The target is a diguanylate cyclase from Enterobacteriaceae.

Target sequence: MSDLDRFKRINDNYGHLQGDKVLQFVSRLLMDSVRPQDIAARIGGEEFVLLLNQTSSEAALQIAERIRLKLSSVDSASSGGQLPEPITISMGVFTATSTNTSAETCVECADKAMYEAKETGRNRVVVFR

Starting minibinder sequence: QPPPAFTLPIIYAPGLGDEEEYKRNRPKEREITIKLVRDYARKIKNGEDTSGPPFLDLTPLLN

The predicted pose of the binder on its target:
């Protein structure tokens, strides 16, 4: 059973209201992990993005790893029932260091890194090189 | 004189959905994300305040 099917399984096994609680829990975790000048956003059904102001690639990786590890360590009891079973997240990190890098390139690079994280086993962070 | 340093890390955390859903729905999510990044990068480039709501739910824009 792959991590790719876990959220679908949650909706199928526990109903859509439980799936919504899972998404609310993840959204709160992301919100708590950023500063007021940063953005944490939900852009799809289960897709999220963080934009970090004045943050090095190394610091961004540390933030992403902290989020991943926090989520992977939470079970049903510690989440107050918001997570019916343990879940994980795969993340890609891209850091633009030039004002000439287009938004399209930034998103493409971060997306490629995220896809690599899923392909190499999920539950991991990949920094685009 | 050297240009000002510019750093904008993007942590793209794809959802927990399956691969077929990922492939099927990416154009709209990508467009929304690109607009968000473009606006944020412009604010940083211009020295503008990037503070805002603690969390943005942009899924209504998918409809």
């Amino acid at each position: 059973m792959s991590d790719l099917d876990r959220f679908k399984r949650i909706n199928d096994n526990y109903g859509h209201l439980q799936g919504d609680k899972v998404l609310q829990f993840v959204s709160r975790l992301l919100m708590d992990s950023v500063r007021p000048q940063d953005i944490a956003a939900r852009i799809g059904g289960e897709e999220f993005v963080l934009l970090l102001n004045q943050t090095s690639s190394e610091a961004a990786l540390q933030i992403a790893e902290r989020i991943r590890l926090k989520l992977s360590s939470v079970d049903s009891a510690s989440s107050g029932g918001q997570l019916p079973e343990p879940i994980t997240i795969s993340m890609g990190v891209f850091t633009a260091t030039s004002t000439n890098t287009s938004a399209e390139t930034c998103v493409e690079c971060a997306d490629k890194a995220m896809y690599e994280a899923k392909e190499t086993g999920r539950n991991r962070v990949v920094v685009f090189r | 004189q050297p240009p000002p340093a510019f750093t904008l890390p993007i942590i793209y955390a794809p959802g927990l959905g399956d691969e077929e859903e990922y492939k099927r729905n990416r154009p709209k999510e990508r467009e929304i994300t690109i607009k968000l990044v473009r606006d944020y990068a412009r604010k940083i480039k211009n020295g503008e305040d990037t503070s805002g709501p603690p969390f943005l739910d942009l899924t209504p824009l998918l409809n």

Every structure here is predicted, and every verdict on binding is computed from those structures rather than measured.

What happens when the starting binder takes L8E/F55L, one swap in its strand and one in a loop? The pair is a predicted loss. Binder L8 makes a backbone hydrogen bond with target A96, which E8 gives up. Binder F55 lies against target S27, M31, A40, A41, R42 and F48, whereas the smaller leucine reaches only M31, A40 and A41. Either swap could be responsible, and the start remains the running best.

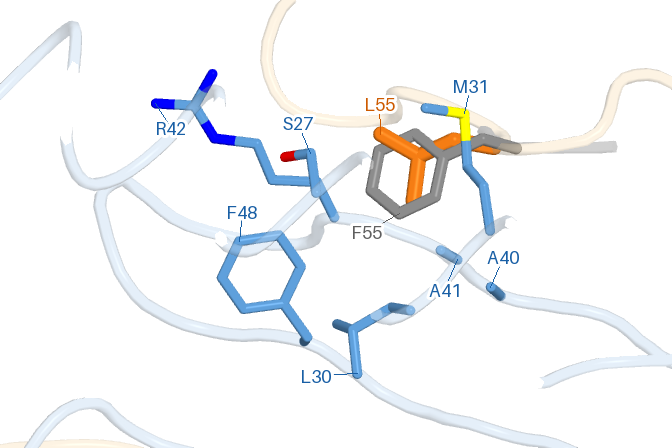
F55L beside target S27, M31, A40, A41, R42 and F48, with the old side chain gray, the new one orange and target residues blue. The close-ups each come from a single predicted structure, whose polar contacts are dashed; the text follows the consensus of the predictions, so the two can differ.

How does L36K/R38K fare in the binder's first helix? It is strongly disfavored by the calculation, which cannot place the binder with confidence. Beforehand, binder L36 rests on target I39 and L51, and binder R38 forms a salt bridge with target E104. Lysine could in principle keep that bridge, so a charge against the hydrophobic patch is the likelier problem, though this step does not separate the swaps.

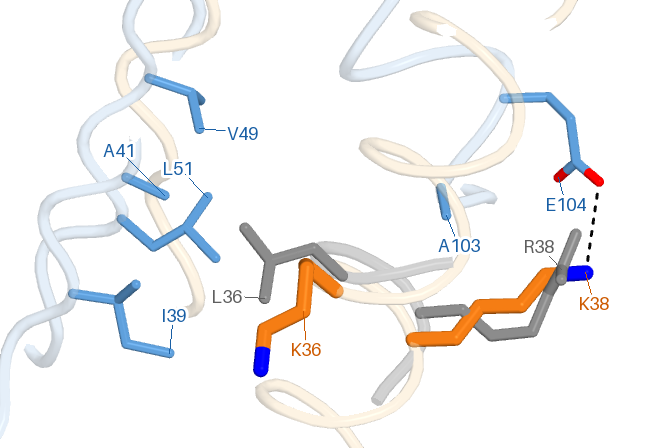
L36K/R38K near target I39, A41, V49, L51, A103 and E104.

What does L8Q do by itself? It is predicted to destabilize the complex. The backbone bond to target A96 goes, the binder shifts, and binder P9 loses its own backbone bond to target L52. Glutamine and the earlier glutamate both disturb the strand pairing, which suggests that this position prefers a hydrophobic side chain.

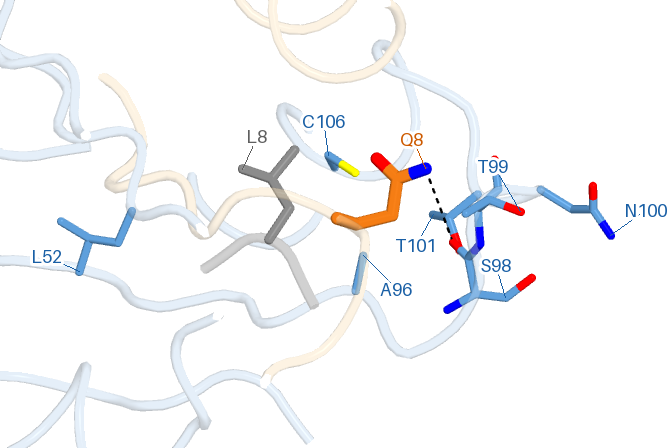
L8Q with target L52, A96, S98, T99, N100, T101 and C106.

Does Y22L, in the first helix, make a difference? The calculation sees essentially none. The binder's tyrosine only grazes target E47 and D111, and leucine is just as loosely placed near target Y115 and K118. With so little contact, there is probably little to lose. The swap is not kept.

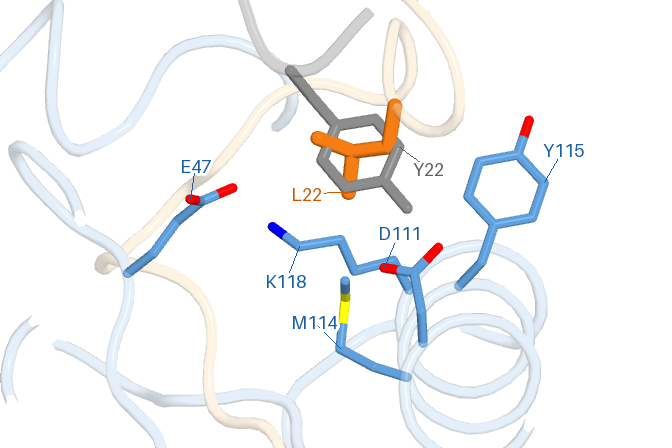
Y22L near target E47, D111, M114, Y115 and K118.

What comes of reversing a charge next door with E21R? Predicted binding stays level. Binder E21 has no lasting contact with the target, while arginine forms a salt bridge with target E46. An exposed ion pair competes with water, which may explain why it adds so little. The start is still the running best.

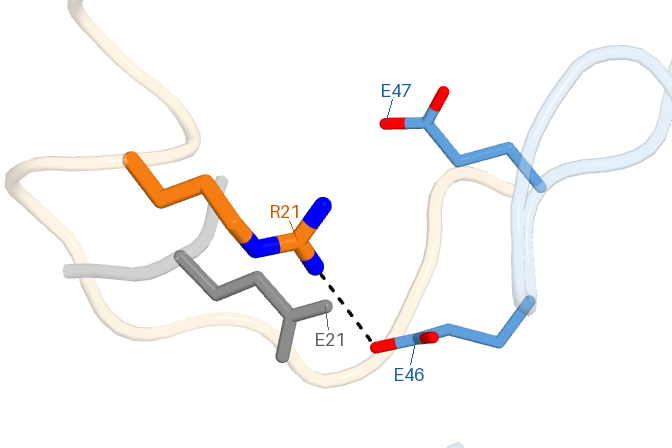
E21R with target E46 and E47.

How does P14D play out in the loop after the binder's strand? It is a predicted gain. Proline rests against target S90, M114 and K118. Aspartate stays against M114 and K118, and adds a salt bridge to K118 and a backbone hydrogen bond to S90. These links plausibly outweigh the nearby negative charges of target E46 and E47, and the loss of the bridge from binder R26 to E47. P14D enters the running best.

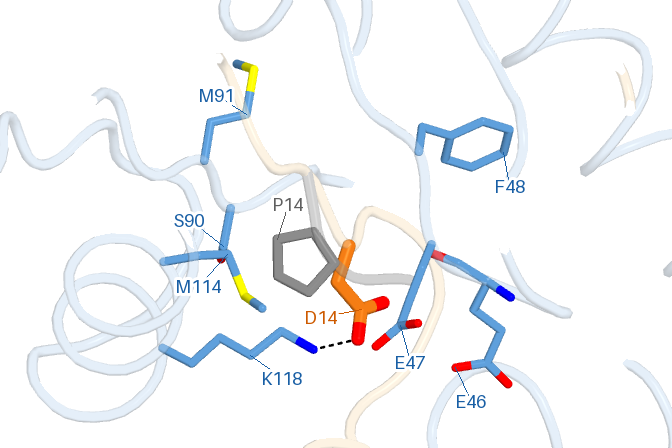
P14D among target E46, E47, F48, S90, M91, M114 and K118.

What is the effect of Y40S, in the first helix? The calculation disfavors it. Binder Y40 lies against target I39, L51 and N53 and hydrogen-bonds to the backbone of Q37, L51 and N53. Serine also has a hydroxyl, but it is apparently too short to reach those partners, and it hardly meets I39 and L51. Tyrosine stays.

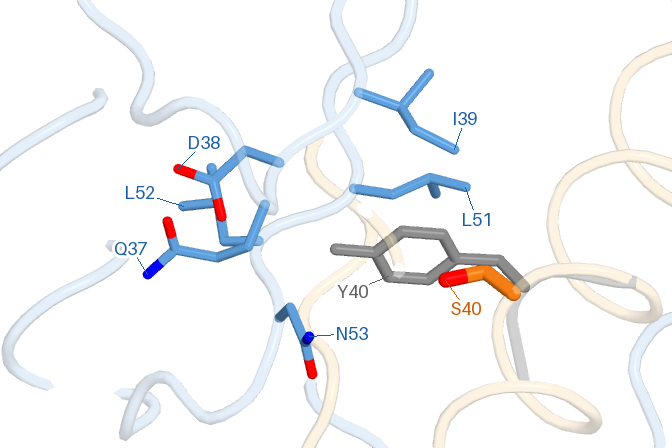
Y40S beside target Q37, D38, I39, L51, L52 and N53.

How do two phenylalanines, E19F/P54F, change matters? Together they are predicted to destabilize the complex. In the first helix, binder E19 contacts target L4, while F19 lies against target Y115 instead. In the loop, binder F54 keeps proline's contact with target M31 and adds R35, P36 and a backbone bond to A40. However, binder D14 loses its salt bridge to target K118, which may offset the new contacts. Neither swap can be blamed individually, and both are dropped.

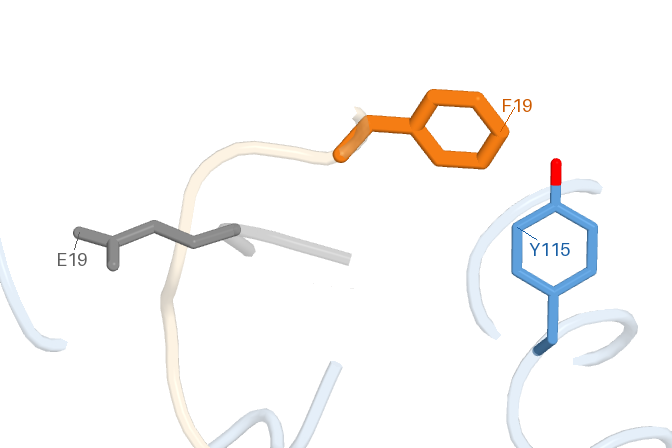
E19F near target Y115, with the old binder laid onto the new pose.

What about Y40L? This is a predicted loss. Leucine keeps the hydrophobic contact with target I39 and L51, but loses the contact with N53 and the tyrosine's hydrogen bonds. Taken with serine, it suggests that binder position 40 needs both bulk and a polar tip with enough reach. The running best still carries only P14D.

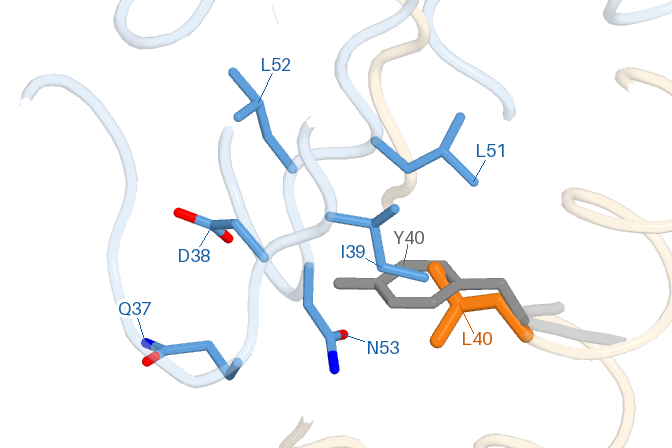
Y40L beside target Q37, D38, I39, L51, L52 and N53.

What follows from P9V/T33I, in the strand and the first helix? The pair brings a large predicted gain. Binder P9 pairs with target L52, whereas V9 pairs with target L50 and nestles against L50, M91 and V93, the place previously held by binder I11. The strand has slid by two residues: binder T7 now pairs with target L52, and binder A5 gains a backbone bond to target Q54. Binder I33 keeps threonine's contacts with target I43 and V107 and adds V49.

Valine suits a strand and supplies the backbone NH that proline lacks, while isoleucine removes a hydroxyl from a hydrophobic patch. Both could help, but their shares are unknown. Both join P14D in the running best.

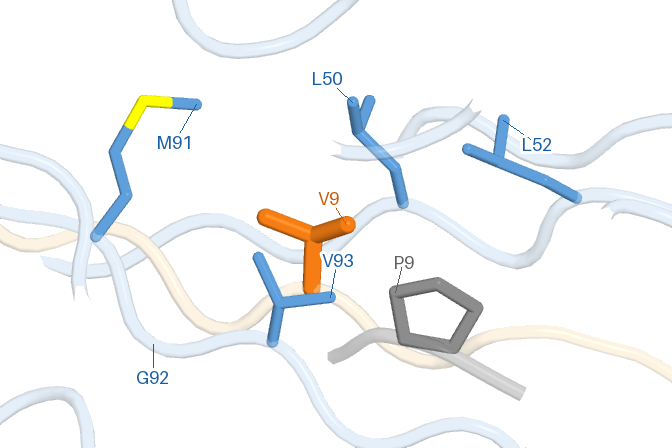
P9V with target L50, L52, M91, G92 and V93, the old binder laid onto the new pose.

In this new pose, how does the loop swap L56Y fare? The calculation is indifferent to it. Binder L56 touches target N11 and A41, while tyrosine touches L4, F7, K8, I39 and A41. Both make backbone bonds to target A40 and R42, which may matter more here than the side chain does. Leucine is retained.

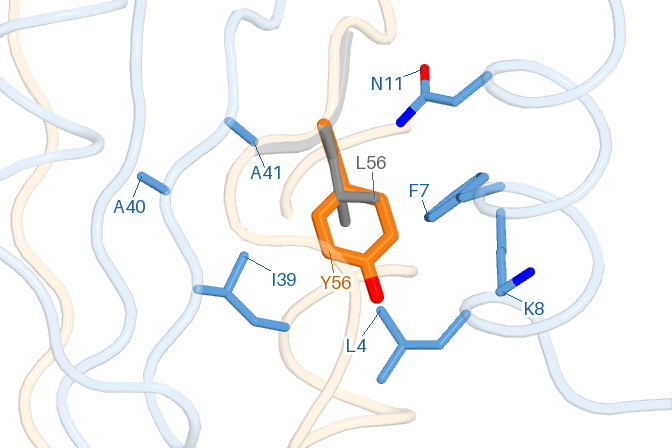
L56Y among target L4, F7, K8, N11, I39, A40 and A41.

Does P60L matter in the binder's short second helix? Predicted stability is about the same. Proline rests on target I10 and Y14, and leucine finds no steady partner. That contact near the binder's end therefore seems dispensable, and the running best is unchanged.

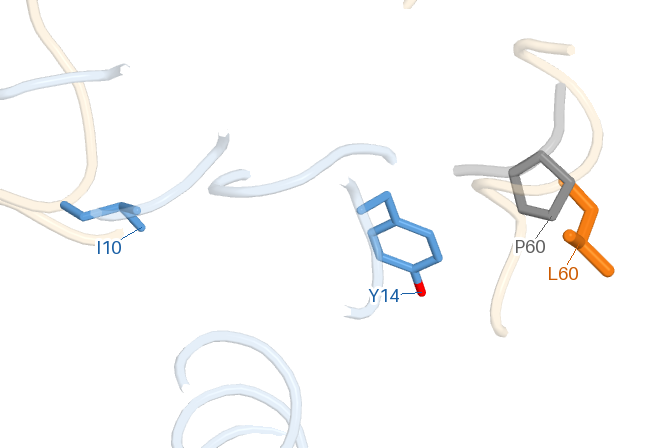
P60L near target I10 and Y14.

What does L58M do in the same helix? It gives neither a predicted gain nor a loss. Methionine preserves leucine's contact with target F7 and its backbone bond to target R42, and also reaches target I43. The site appears to accept either hydrophobic side chain, and leucine stays.

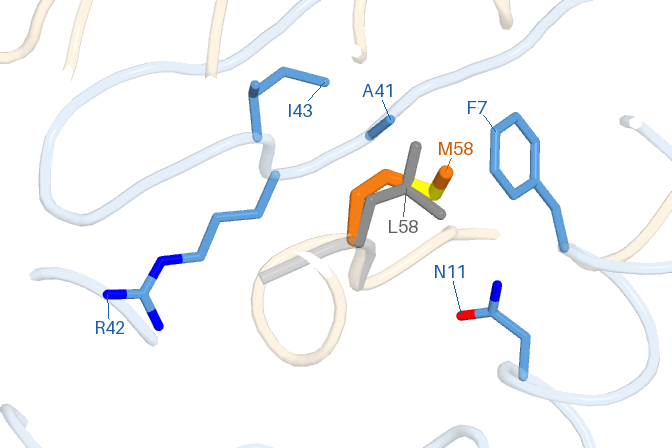
L58M with target F7, N11, A41, R42 and I43.

How does the calculation treat Y12F/R26Y? It rates the pair level with the running best. On the strand, binder F12 keeps tyrosine's contacts with target E46, M114 and K118 and its backbone bond to S90. In the first helix, binder R26 has a salt bridge to target D111 and a hydrogen bond to Y115, while Y26 hydrogen-bonds to D111. Binder R30 gains a bridge to target E47, so the polar changes may balance out. Neither swap is carried forward.

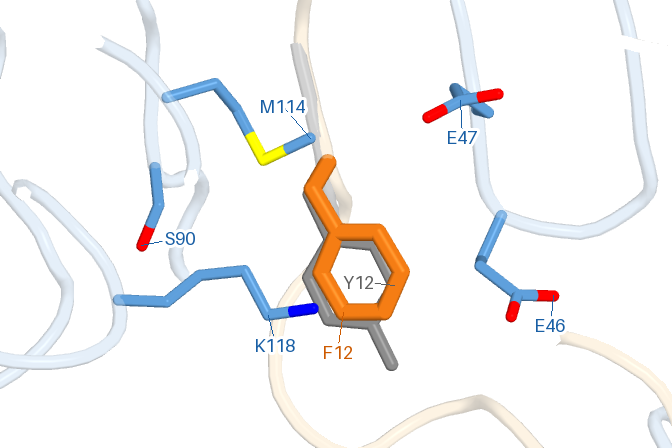
Y12F beside target E46, E47, S90, M114 and K118.

What happens with I33P, midway along the first helix? It is predicted to destabilize the complex. Proline still touches target I43 and V107 but, like the original threonine, misses V49. Binder D14 also loses the salt bridge it makes to target R122 in the new pose. Proline probably both underfills the patch and strains the helix, so isoleucine remains.

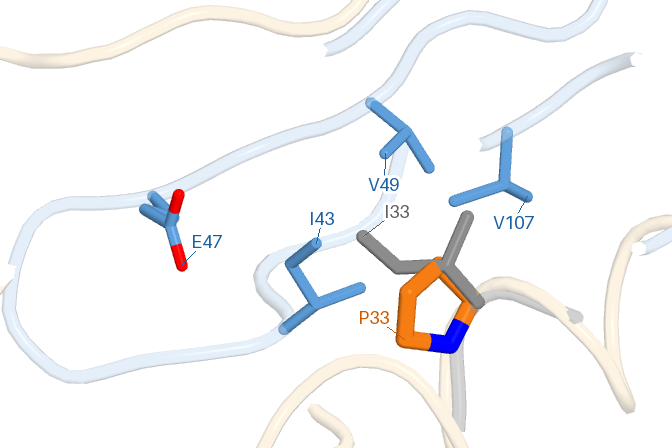
I33P with target I43, E47, V49 and V107.

Does K45H, toward the end of that helix, alter the picture? The prediction hardly moves. Binder K45 leans on target T99, and histidine does the same while adding a hydrogen bond. At the rim of the interface, such a bond may merely replace one with water. The swap is set aside.

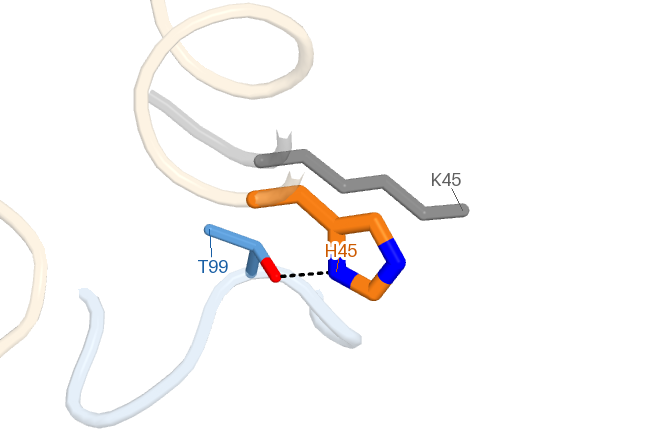
K45H next to target T99.

What does one more carbon do in V9I? The step is neutral in the calculation. Isoleucine makes the same backbone bond to target L50 and the same contacts with L50, M91 and V93. Both side chains are branched, hydrophobic and well suited to strands, which plausibly makes them interchangeable. Valine stays in the running best.

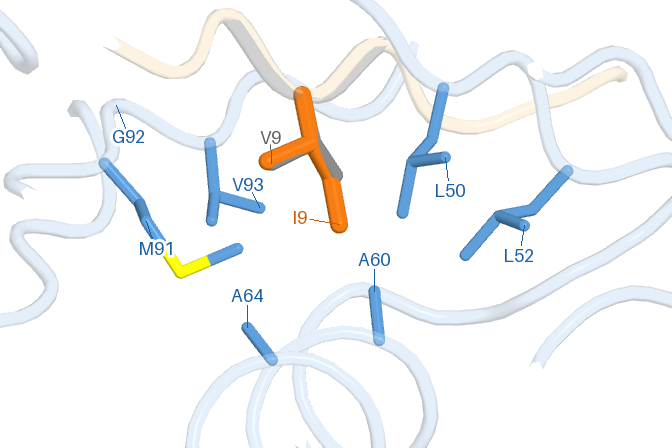
V9I among target L50, L52, A60, A64, M91, G92 and V93.

What results from E29H/K45N, both in the first helix? Predicted binding is essentially unchanged. Binder E29 touches target I43 and sits near the like-charged E47. Histidine keeps I43, reaches G44 and hydrogen-bonds to E47. Binder N45 keeps the contact with target T99 and adds a hydrogen bond. The contacts look more favorable and do not explain the flat result. Neither swap is kept.

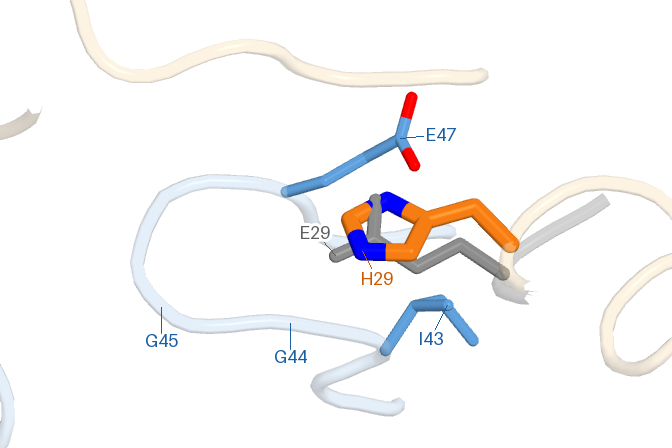
E29H with target I43, G44, G45 and E47.

The best design overall carries P9V/P14D/T33I. It is a large predicted gain over the start, and its interface is modelled with confidence.

Final sequence: QPPPAFTLVIIYADGLGDEEEYKRNRPKEREIIIKLVRDYARKIKNGEDTSGPPFLDLTPLLN

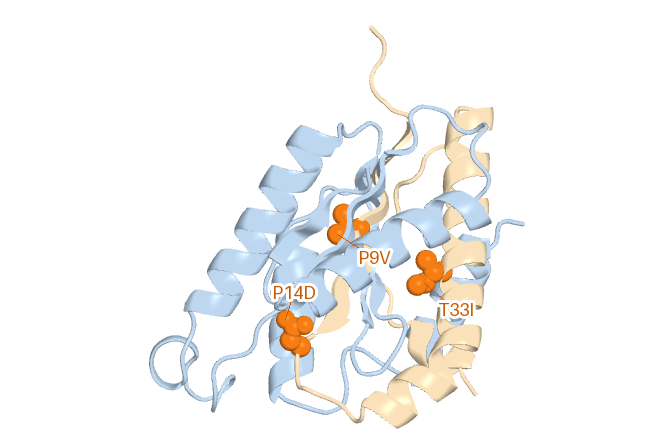
The whole final complex, with the target pale blue, the binder pale orange and side chains that differ from the start as orange spheres.

The predictions favor a binder whose strand pairs on both sides with the target's strands. Binder residues 5 to 13 run between target E46 to Q54 and S90 to A96. Position 9 suits valine or isoleucine against target L50, M91 and V93, and the design does better without proline there. Position 8 is best left hydrophobic: glutamine was disfavored in the earlier pose, and leucine now rests on target L51, C106, V107 and A110. Just past the strand, aspartate is favored over proline at 14, where it finds a positive partner, target K118 at first and R122 in the final pose.

On the binder's first helix, the predictions favor hydrophobic cover for target I39, I43, V49, L51 and V107, supplied by I33, L36 and V37. Position 40 calls for tyrosine's combination of a ring and a far-reaching hydroxyl. Proline at 33 and serine or leucine at 40 are best avoided, as is the lysine pair at 36 and 38.

The binder's later loop and second helix hold target A40 and R42 through the backbone at 56 and 58, with F55 lying across target M31 and F48. Keeping that ring is prudent, although it was only replaced alongside another swap. The side chains tried at 56, 58 and 60, and the extra polar contacts at 21, 29 and 45, bring no predicted benefit.